# Fitting a minibinder to a histidine kinase dimerisation domain

A lone phenylalanine stands out among the leucines, isoleucines and valines of the binding site. This largely nonpolar, helical surface, edged with acidic residues, belongs to the target, a signal transduction histidine kinase dimerisation/phosphoacceptor domain-containing protein from Chloroflexales.

Target sequence: MSEPPVRQDPQQWDNLLPEQVIDTLIYEIYNPVSLLGNQLKRLTDDDDPISEEDYEAIFEQMHQAVRQLSRTVVHLKRYSEGQKQR

Starting minibinder, 94 residues: NHFKRMIRALELFKKVDNLNKDLMREFKKLPFKPAFQTGPAKRLIRKIGKNKKAAKKLRRRYRRRYRRRRRRRGDDEEEEEEEEEEEEEEEEED

The predicted pose of the binder on its target:
């Protein structure tokens, strides 16, 4: 009852229906995509000066988001290839 | 320094741009029906598109700044030395 949602083993998309894959994608990439958007907006805004320390934090956070999204792209490729073989 | 940060920023923005292209490409390959084009999935795809545009804009902006700084620093060097092949594909390990 007070147990948190069980995190699925990563990359078990083989048995997912396309609708479930969409839900999984939204769940996995919403935060990294939003984080990239926020940081890209800060970098684009010339009226908001960014300190050197803030630059380092922004790039590190974007790197982490890129790594998460890259893993998701790999899973998508595997799922797409599995669908073609069926 | 500033040059190293500009180079790292350009590499990061290139990775973001390529990542968003790959994500959109794979997303479109999925056998999704029109329902995929509505609601939360469509909004997420739009965010990915905005990120791609922003990354491309930042790449252009930082590339112009890099060229402007390089030109100011290397006016003398660039005139007589046109190849500074510093094979420092030095990757920060780990």
């Amino acid at each position: 009852m007070s147990e948190p949602p069980v995190r699925q083993d990563p990359q078990q998309w083989d048995n997912l229906l396309p609708e479930q894959v969409i839900d999984t994608l939204i769940y996995e990439i919403y935060n990294p995509v939003s984080l990239l958007g926020n940081q890209l907006k800060r970098l684009t805004d010339d009226d908001d000066p960014i300190s050197e320390e803030d630059y380092e934090a922004i790039f590190e956070q974007m790197h982490q988001a890129v790594r998460q999204l890259s893993r998701t792209v790999v899973h998508l490729k595997r799922y797409s290839e599995g669908q073609k073989q069926r | 320094n500033h040059f190293k940060r500009m180079i790292r920023a350009l590499e990061l923005f290139k990775k973001v741009d390529n990542l968003n292209k790959d994500l959109m490409r794979e997303f479109k390959k999925l056998p999704f029906k029109p329902a995929f084009q509505t609601g939360p999935a469509k909004r997420l795809i739009r965010k990915i598109g905005k990120n791609k545009k922003a990354a491309k804009k930042l790449r252009r902006r930082y590339r112009r700044r890099y060229r402007r700084r390089r030109r100011r620093r290397g006016d003398d060097e660039e005139e007589e030395e046109e190849e500074e092949e510093e094979e420092e594909e030095e990757e920060e390990e780990d």

All structures and effects on binding described here are computed, not measured.

The binder meets the target with two helices and their connecting loop. Its first helix crosses that phenylalanine, target Phe59, and its second runs past target Val33 and Leu40. Each candidate is made from, and compared with, the best design so far, called the incumbent. Residues belong to the binder unless identified as the target's.

1. Methionine in place of Ala55, in the second helix, is predicted to destabilize the complex greatly. The alanine only grazes target Leu40, and with methionine the binder cannot be placed reliably. A long side chain may not fit here, though no contacts are available to confirm this. The starting design remains the incumbent.

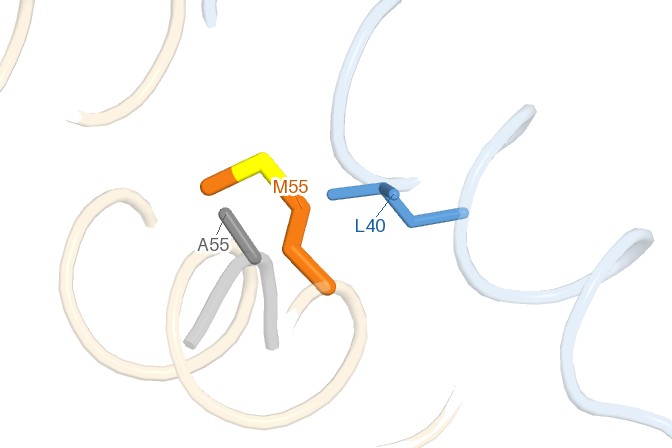
Methionine in place of Ala55 beside target Leu40, with the old side chain gray, the new one orange and the target's residue blue. In every panel, a dashed line is a polar contact in that particular model; the description keeps to bonds found in a majority of the models.

2. With isoleucine in place of Asn51, in the second helix, predicted binding is far weaker. The asparagine hydrogen-bonds to the backbone of target Val33 and rests against target Leu36 and Leu40. An isoleucine side chain cannot make that bond, a plausible cause, although the new complex is too uncertain to inspect. Asn51 stays.

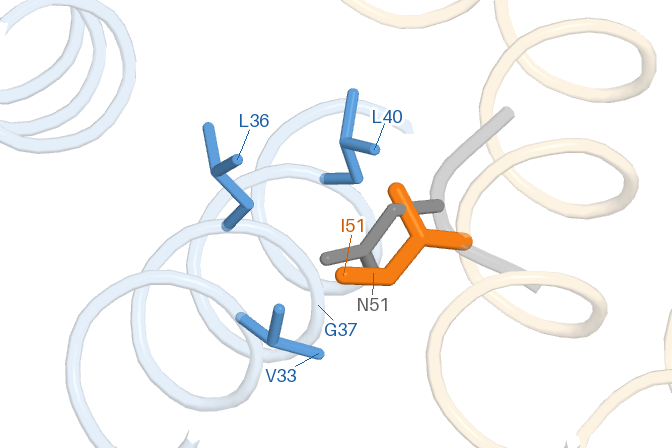
Isoleucine in place of Asn51, with target Val33, Leu36, Gly37 and Leu40.

3. Isoleucine in place of Leu12, in the first helix, is predicted to be harmless but no help. Both isomers touch target Phe59 and Met62. Contact with target His63 is lost, while elsewhere Pro40 meets target Ile26. Either side chain seems to cover this patch adequately, and the incumbent keeps leucine.

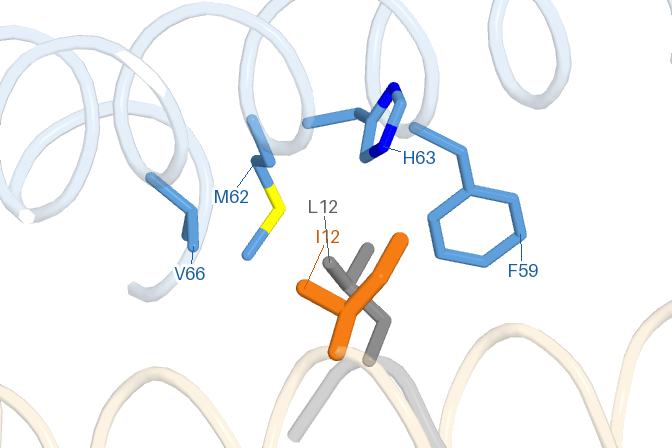
Isoleucine in place of Leu12, with target Phe59, Met62, His63 and Val66.

4. Phenylalanine in place of Ala41, in the second helix, is predicted to stabilize the complex. Alanine scarcely reaches target Ile26, whereas the ring lies against it, probably burying more nonpolar surface. Elsewhere Asp22 meets target Val73, Phe27 meets target Leu76, and Asn51 hydrogen-bonds to the backbone of target Gly37, though Phe13 leaves target Met62. This candidate becomes the incumbent.

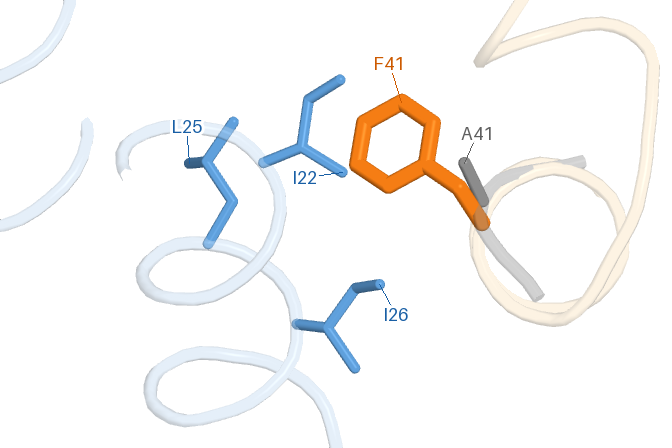
Phenylalanine in place of Ala41, with target Ile22, Leu25 and Ile26.

5. The first helix receives asparagine in place of Arg8, tyrosine in place of Ala9 and glutamine in place of Glu26, and the modelled interface improves. Position 8 trades a salt bridge with target Glu56 for contact with target Phe59. Ala9 touches only target Phe59, but tyrosine reaches target Leu43, Tyr55, Ile58 and Phe59 and hydrogen-bonds to the backbone of target Tyr55 and Phe59. Position 26 stays against target Leu76 and Lys77. Tyrosine's broad reach is an attractive explanation, but this comparison cannot apportion credit. All three mutations are carried forward.

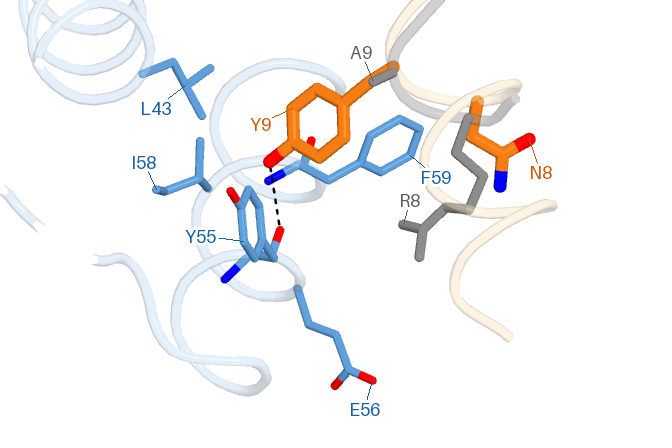
Tyrosine in place of Ala9 and asparagine in place of Arg8, with target Leu43, Tyr55, Glu56, Ile58 and Phe59.

6. A candidate with leucine in place of Phe13 and alanine in place of Glu81 is predicted to bind worse. From the first helix, Phe13 presses on target Leu40 and Leu43, while the smaller leucine merely brushes target Leu40 and Met62. Position 81, in the acidic tail, has no lasting contact either way, so lost packing is the likelier cause. Neither mutation is kept.

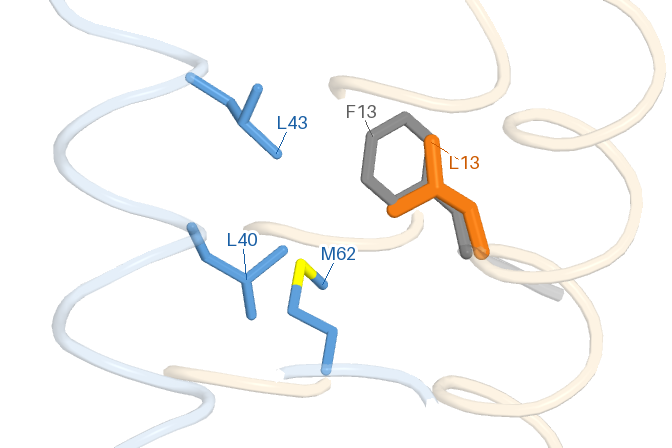
Leucine in place of Phe13, with target Leu40, Leu43 and Met62.

7. Valine in place of Arg5, leucine in place of Tyr9 and phenylalanine in place of Gln26 make predicted binding much weaker. In the first helix, position 5 loses its salt bridge to target Glu52, and position 9 loses its hydrogen bonds, touching only target Tyr55. Position 26 keeps its partners. Either loss could matter, and the incumbent stands.

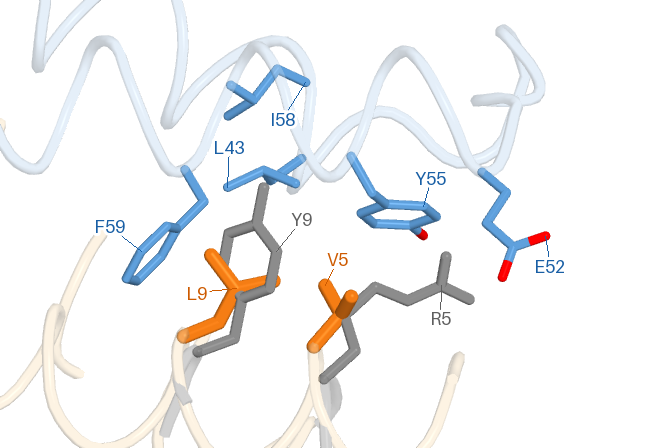
Leucine in place of Tyr9 and valine in place of Arg5, with target Leu43, Glu52, Tyr55, Ile58 and Phe59.

8. Lysine in place of Leu19, in the first helix, is predicted to be harmful. Leucine contacts target Val66, Leu69 and Ser70. Lysine adds a hydrogen bond to the serine but leaves the valine, and Tyr9 loses part of its hold. The new bond perhaps fails to repay the cost of a charge among nonpolar neighbours. The mutation is discarded.

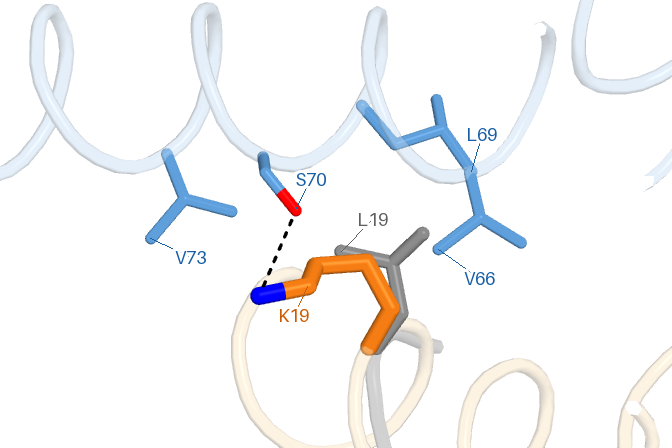
Lysine in place of Leu19, with target Val66, Leu69, Ser70 and Val73.

9. With methionine in place of Leu19 and lysine in place of Asn51, the modelled interface deteriorates sharply. No dependable arrangement emerges, so the new contacts are unknown. Removing the asparagine's bonds to the backbone of target Val33 and Gly37 is a reasonable suspect, given candidate 2, but methionine may contribute. Both mutations are dropped.

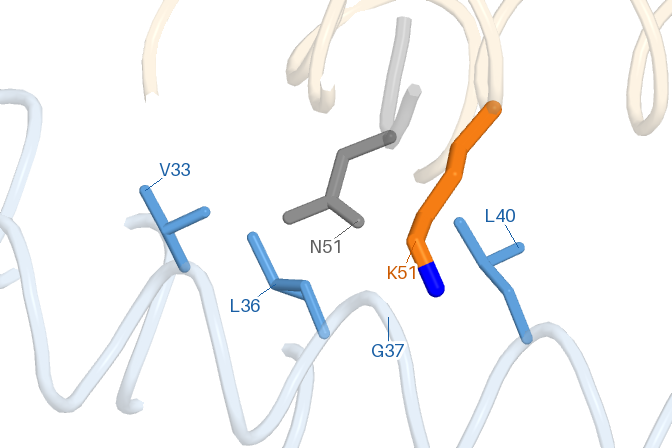
Lysine in place of Asn51, with target Val33, Leu36, Gly37 and Leu40.

10. Serine in place of Phe27 and phenylalanine in place of Tyr62 are predicted to destabilize the complex severely. Late in the first helix, Phe27 covers target Leu25 and Leu76, which serine hardly reaches, and the adjoining loop's contacts shift. Position 62, in the second helix, loses only glancing contact with target Leu43 and Tyr55. The missing ring at 27 probably matters more. The incumbent is unchanged.

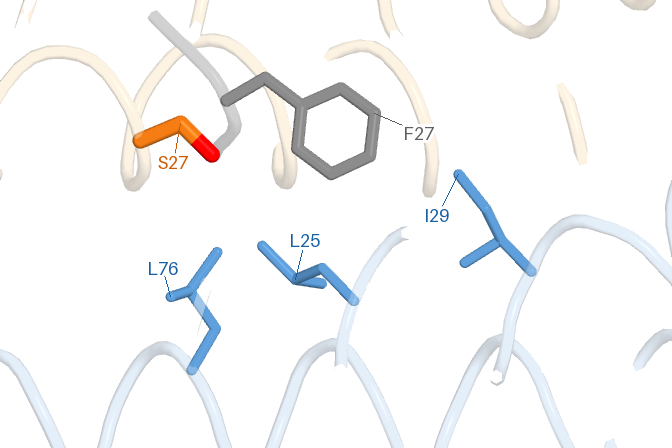
Serine in place of Phe27, with target Leu25, Ile29 and Leu76.

11. Leucine in place of Gln26 and glutamine in place of Lys47 leave predicted binding about the same. Position 26 still lies on target Leu76 and Lys77, while position 47, in the second helix, keeps target Val33 but releases target Tyr30. Such contacts may need only a few side-chain carbons, which all these residues supply. Neither mutation is adopted.

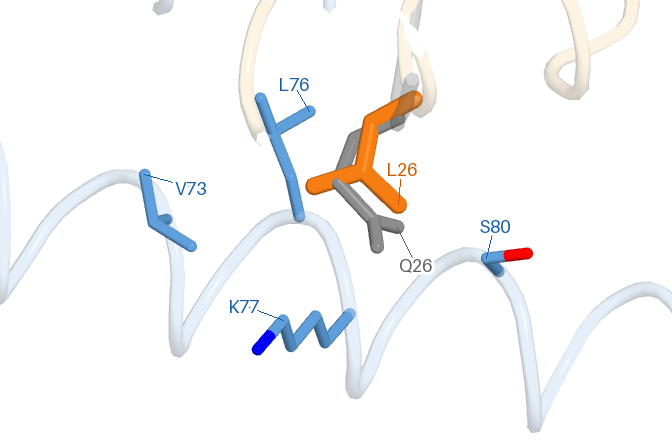
Leucine in place of Gln26, with target Val73, Leu76, Lys77 and Ser80.

12. With alanine in place of both Lys15 and Leu19, the candidate is predicted to bind better. Position 15 skims target Val66 before and after, and Ala19 retains only target Leu69. Meanwhile Val16 gains target Val66 and Phe36 gains target Pro18, although Ala35 leaves target Ile22. Small, helix-favoring alanines may let the first helix settle more comfortably, but their separate effects are unknown. This is the new incumbent.

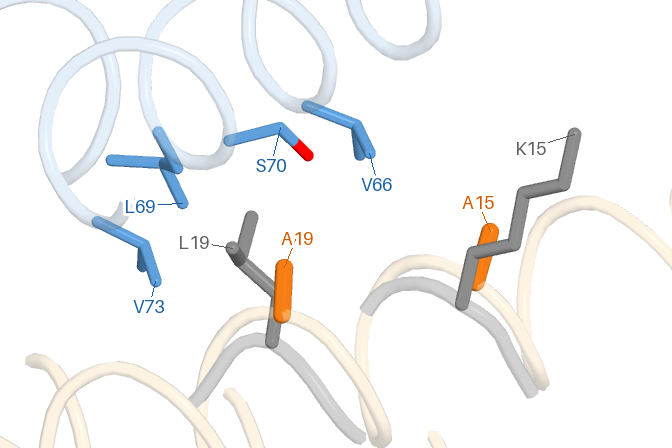
Alanine in place of Leu19 and Lys15, with target Val66, Leu69, Ser70 and Val73.

13. Tryptophan in place of Phe32 and isoleucine in place of Asn51 weaken predicted binding. In the loop, tryptophan keeps target Val21 and Ile22 but loses target Pro18. Isoleucine fits against target Val33, Leu36, Gly37 and Leu40 without the asparagine's backbone hydrogen bonds. Packing appears a poor substitute for those bonds, though the loop mutation may share responsibility. Both are set aside.

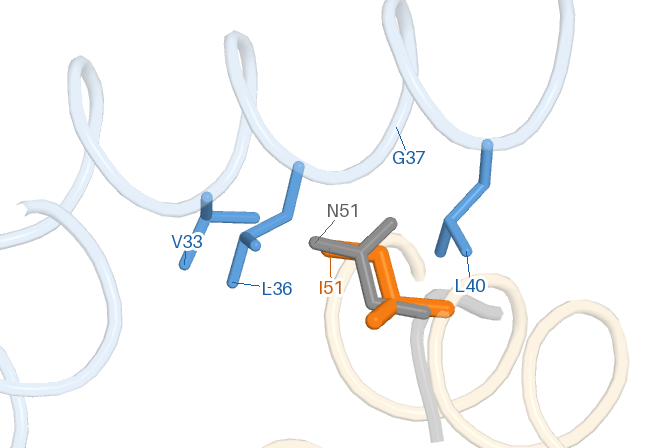
Isoleucine in place of Asn51, with target Val33, Leu36, Gly37 and Leu40.

14. Lysine in place of Phe36 and glutamine in place of Lys47 are predicted to be roughly neutral. Loop position 36 gives up target Pro18, Glu19 and Ile22, while position 47 stays on target Val33. New loop contacts may compensate, as Pro31 and Phe32 reach target Tyr79 and Pro31 also meets target Gln83. The incumbent is retained.

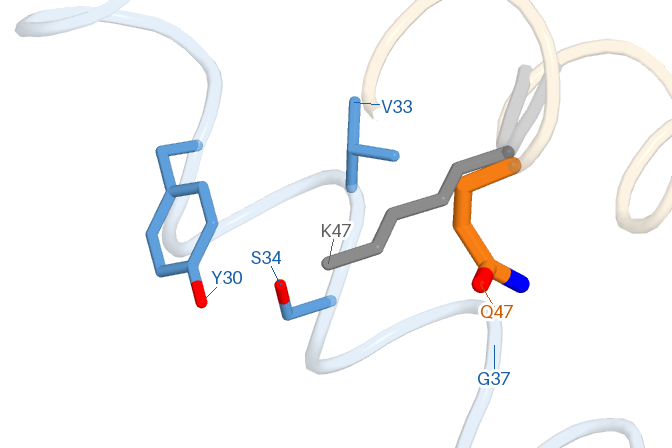
Glutamine in place of Lys47, with target Tyr30, Val33, Ser34 and Gly37.

15. Glutamine in place of Tyr9 is predicted to destabilize the complex. Glutamine touches target Phe59 alone, forfeiting the backbone hydrogen bonds and target Leu43, Tyr55 and Ile58. Asn8 also slips off target Phe59. This single mutation isolates the tyrosine's contribution and suggests that a flexible amide cannot replace a broad ring bearing a hydroxyl. Tyr9 stays.

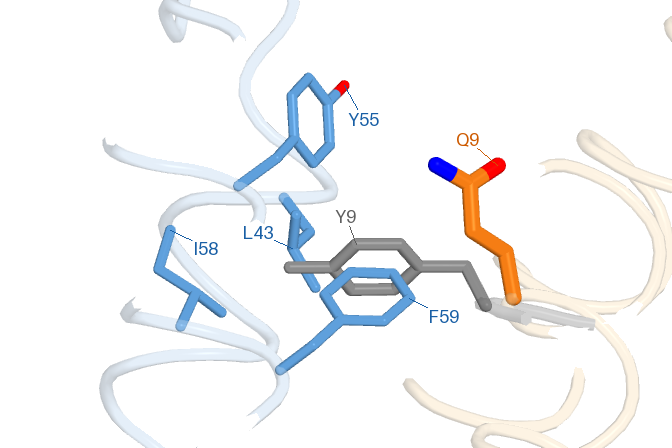
Glutamine in place of Tyr9, with target Leu43, Tyr55, Ile58 and Phe59.

16. With glutamine in place of Phe27, the candidate is predicted to bind far worse. Glutamine contacts target Ile22 instead of spanning target Leu25 and Leu76, while Tyr9 loses target Ile58 and Phe32 loses target Val21. Together with the serine variant, this implies that a large nonpolar group here helps seat the binder. Phe27 is kept.

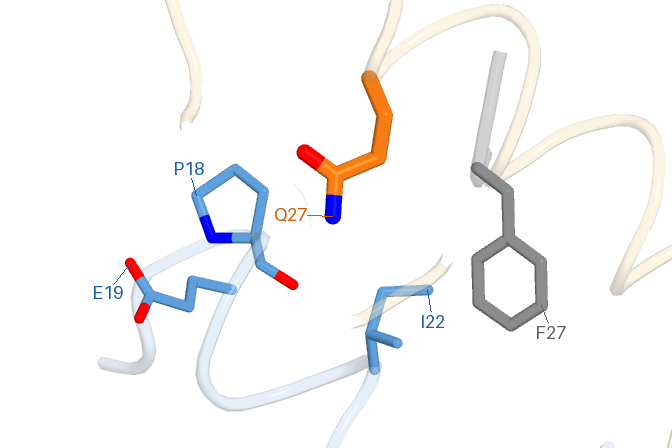
Glutamine in place of Phe27, with the old binder laid onto the new pose beside target Pro18, Glu19 and Ile22.

17. When glutamine in place of Tyr9 accompanies serine in place of Pro34, the modelled interface deteriorates. Position 9 again retains only target Phe59. Loop position 34 has no persistent partner in either form, although Ala35 gains target Ile22 and Phe36 loses target Pro18. Losing tyrosine seems sufficient explanation, and neither mutation is retained.

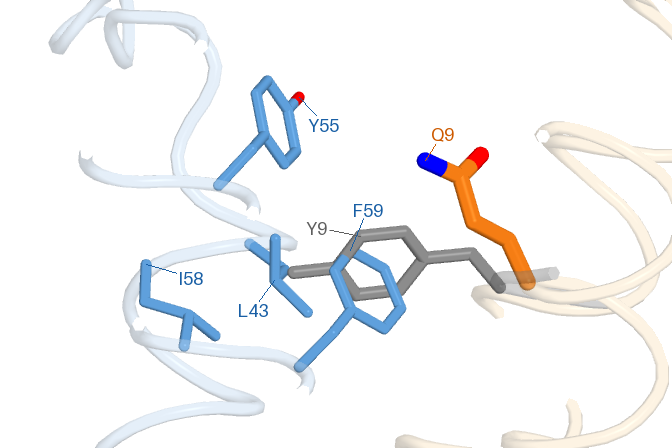
Glutamine in place of Tyr9, beside target Leu43, Tyr55, Ile58 and Phe59.

18. Glutamine in place of Tyr9, paired with glutamate in place of Asp75, is predicted to be harmful. The tail mutation preserves charge at a position that does not steadily engage the target. Position 9 suffers the same losses as before, presumably the main cause, while Asn8 leaves target Phe59 and Val16 leaves target Val66. The incumbent holds.

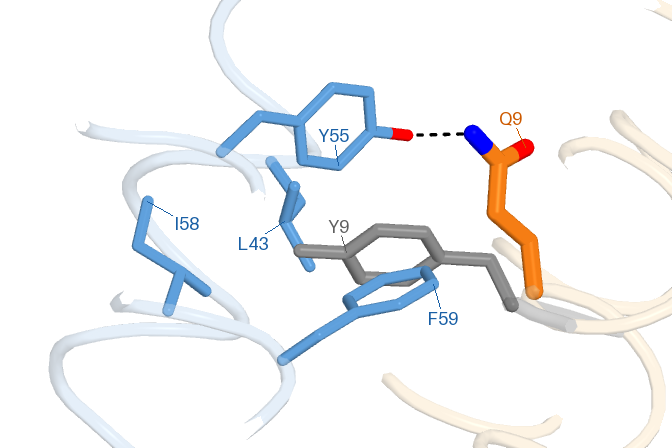
Glutamine in place of Tyr9, shown with target Leu43, Tyr55, Ile58 and Phe59.

19. With glutamate in place of both Arg5 and Ala15, and tyrosine in place of Leu58, predicted binding is far weaker. The salt bridge with target Glu52 becomes a close pairing of negative charges, and Glu15 only brushes target His63 and Val66. In the second helix, position 58 keeps target Leu43 and Thr44 but loses target Leu40. Tyr9 also loses its hydrogen bonds. Repulsion and disturbed packing may both contribute, and all three mutations are discarded.

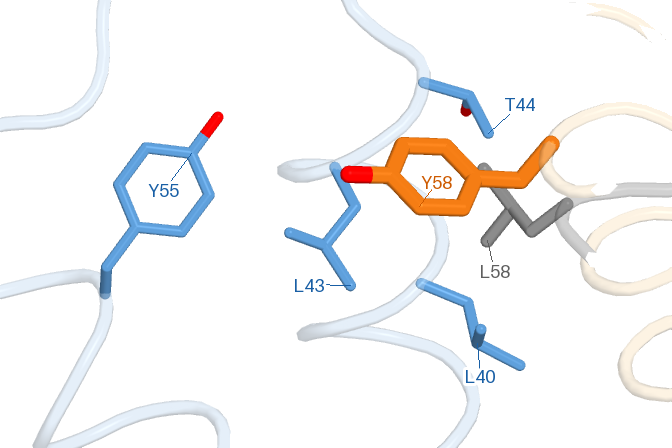
Tyrosine in place of Leu58, with target Leu40, Leu43, Thr44 and Tyr55.

The best design overall is candidate 12, which differs from the start by Asn8, Tyr9, Ala15, Ala19, Gln26 and Phe41. It is predicted to bind far better than the starting design, and its interface is modelled with confidence.

Final sequence: NHFKRMINYLELFKAVDNANKDLMRQFKKLPFKPAFQTGPFKRLIRKIGKNKKAAKKLRRRYRRRYRRRRRRRGDDEEEEEEEEEEEEEEEEED

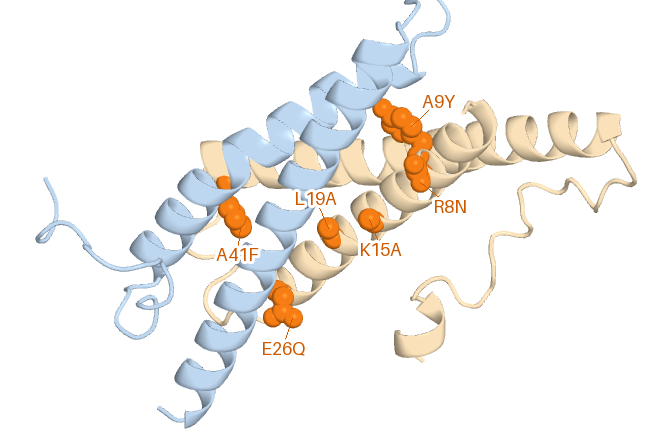
The final complex, with the target pale blue, the binder pale orange and side chains that differ from the start as orange spheres.

The predictions favor aromatic side chains spread along this target's nonpolar surface. The clearest cases are Tyr9 beside target Tyr55 and Phe59, Phe27 across target Leu25 and Leu76, and Phe41 on target Ile22 and Ile26. Phe13, on target Leu40 and Leu43, probably belongs with them. Leu12, Leu44, Ile48 and Leu58 supply aliphatic packing, though Leu44 and Ile48 are untested. Bulk is not favored everywhere, since alanines at 15 and 19 are preferred as a pair.

Among polar residues, the predictions favor asparagine at 51, bonded to the target's backbone. Arg5 opposite target Glu52 also appears useful, although it is never varied alone, and Arg61 and Arg65 form untested salt bridges to target Asp46. Positions 12, 26, 36 and 47 allow some variation. The changes to avoid, on this computed evidence, are removing the ring at 9, placing a polar residue at 27, replacing Asn51, and introducing lysine at 19 or methionine at 55.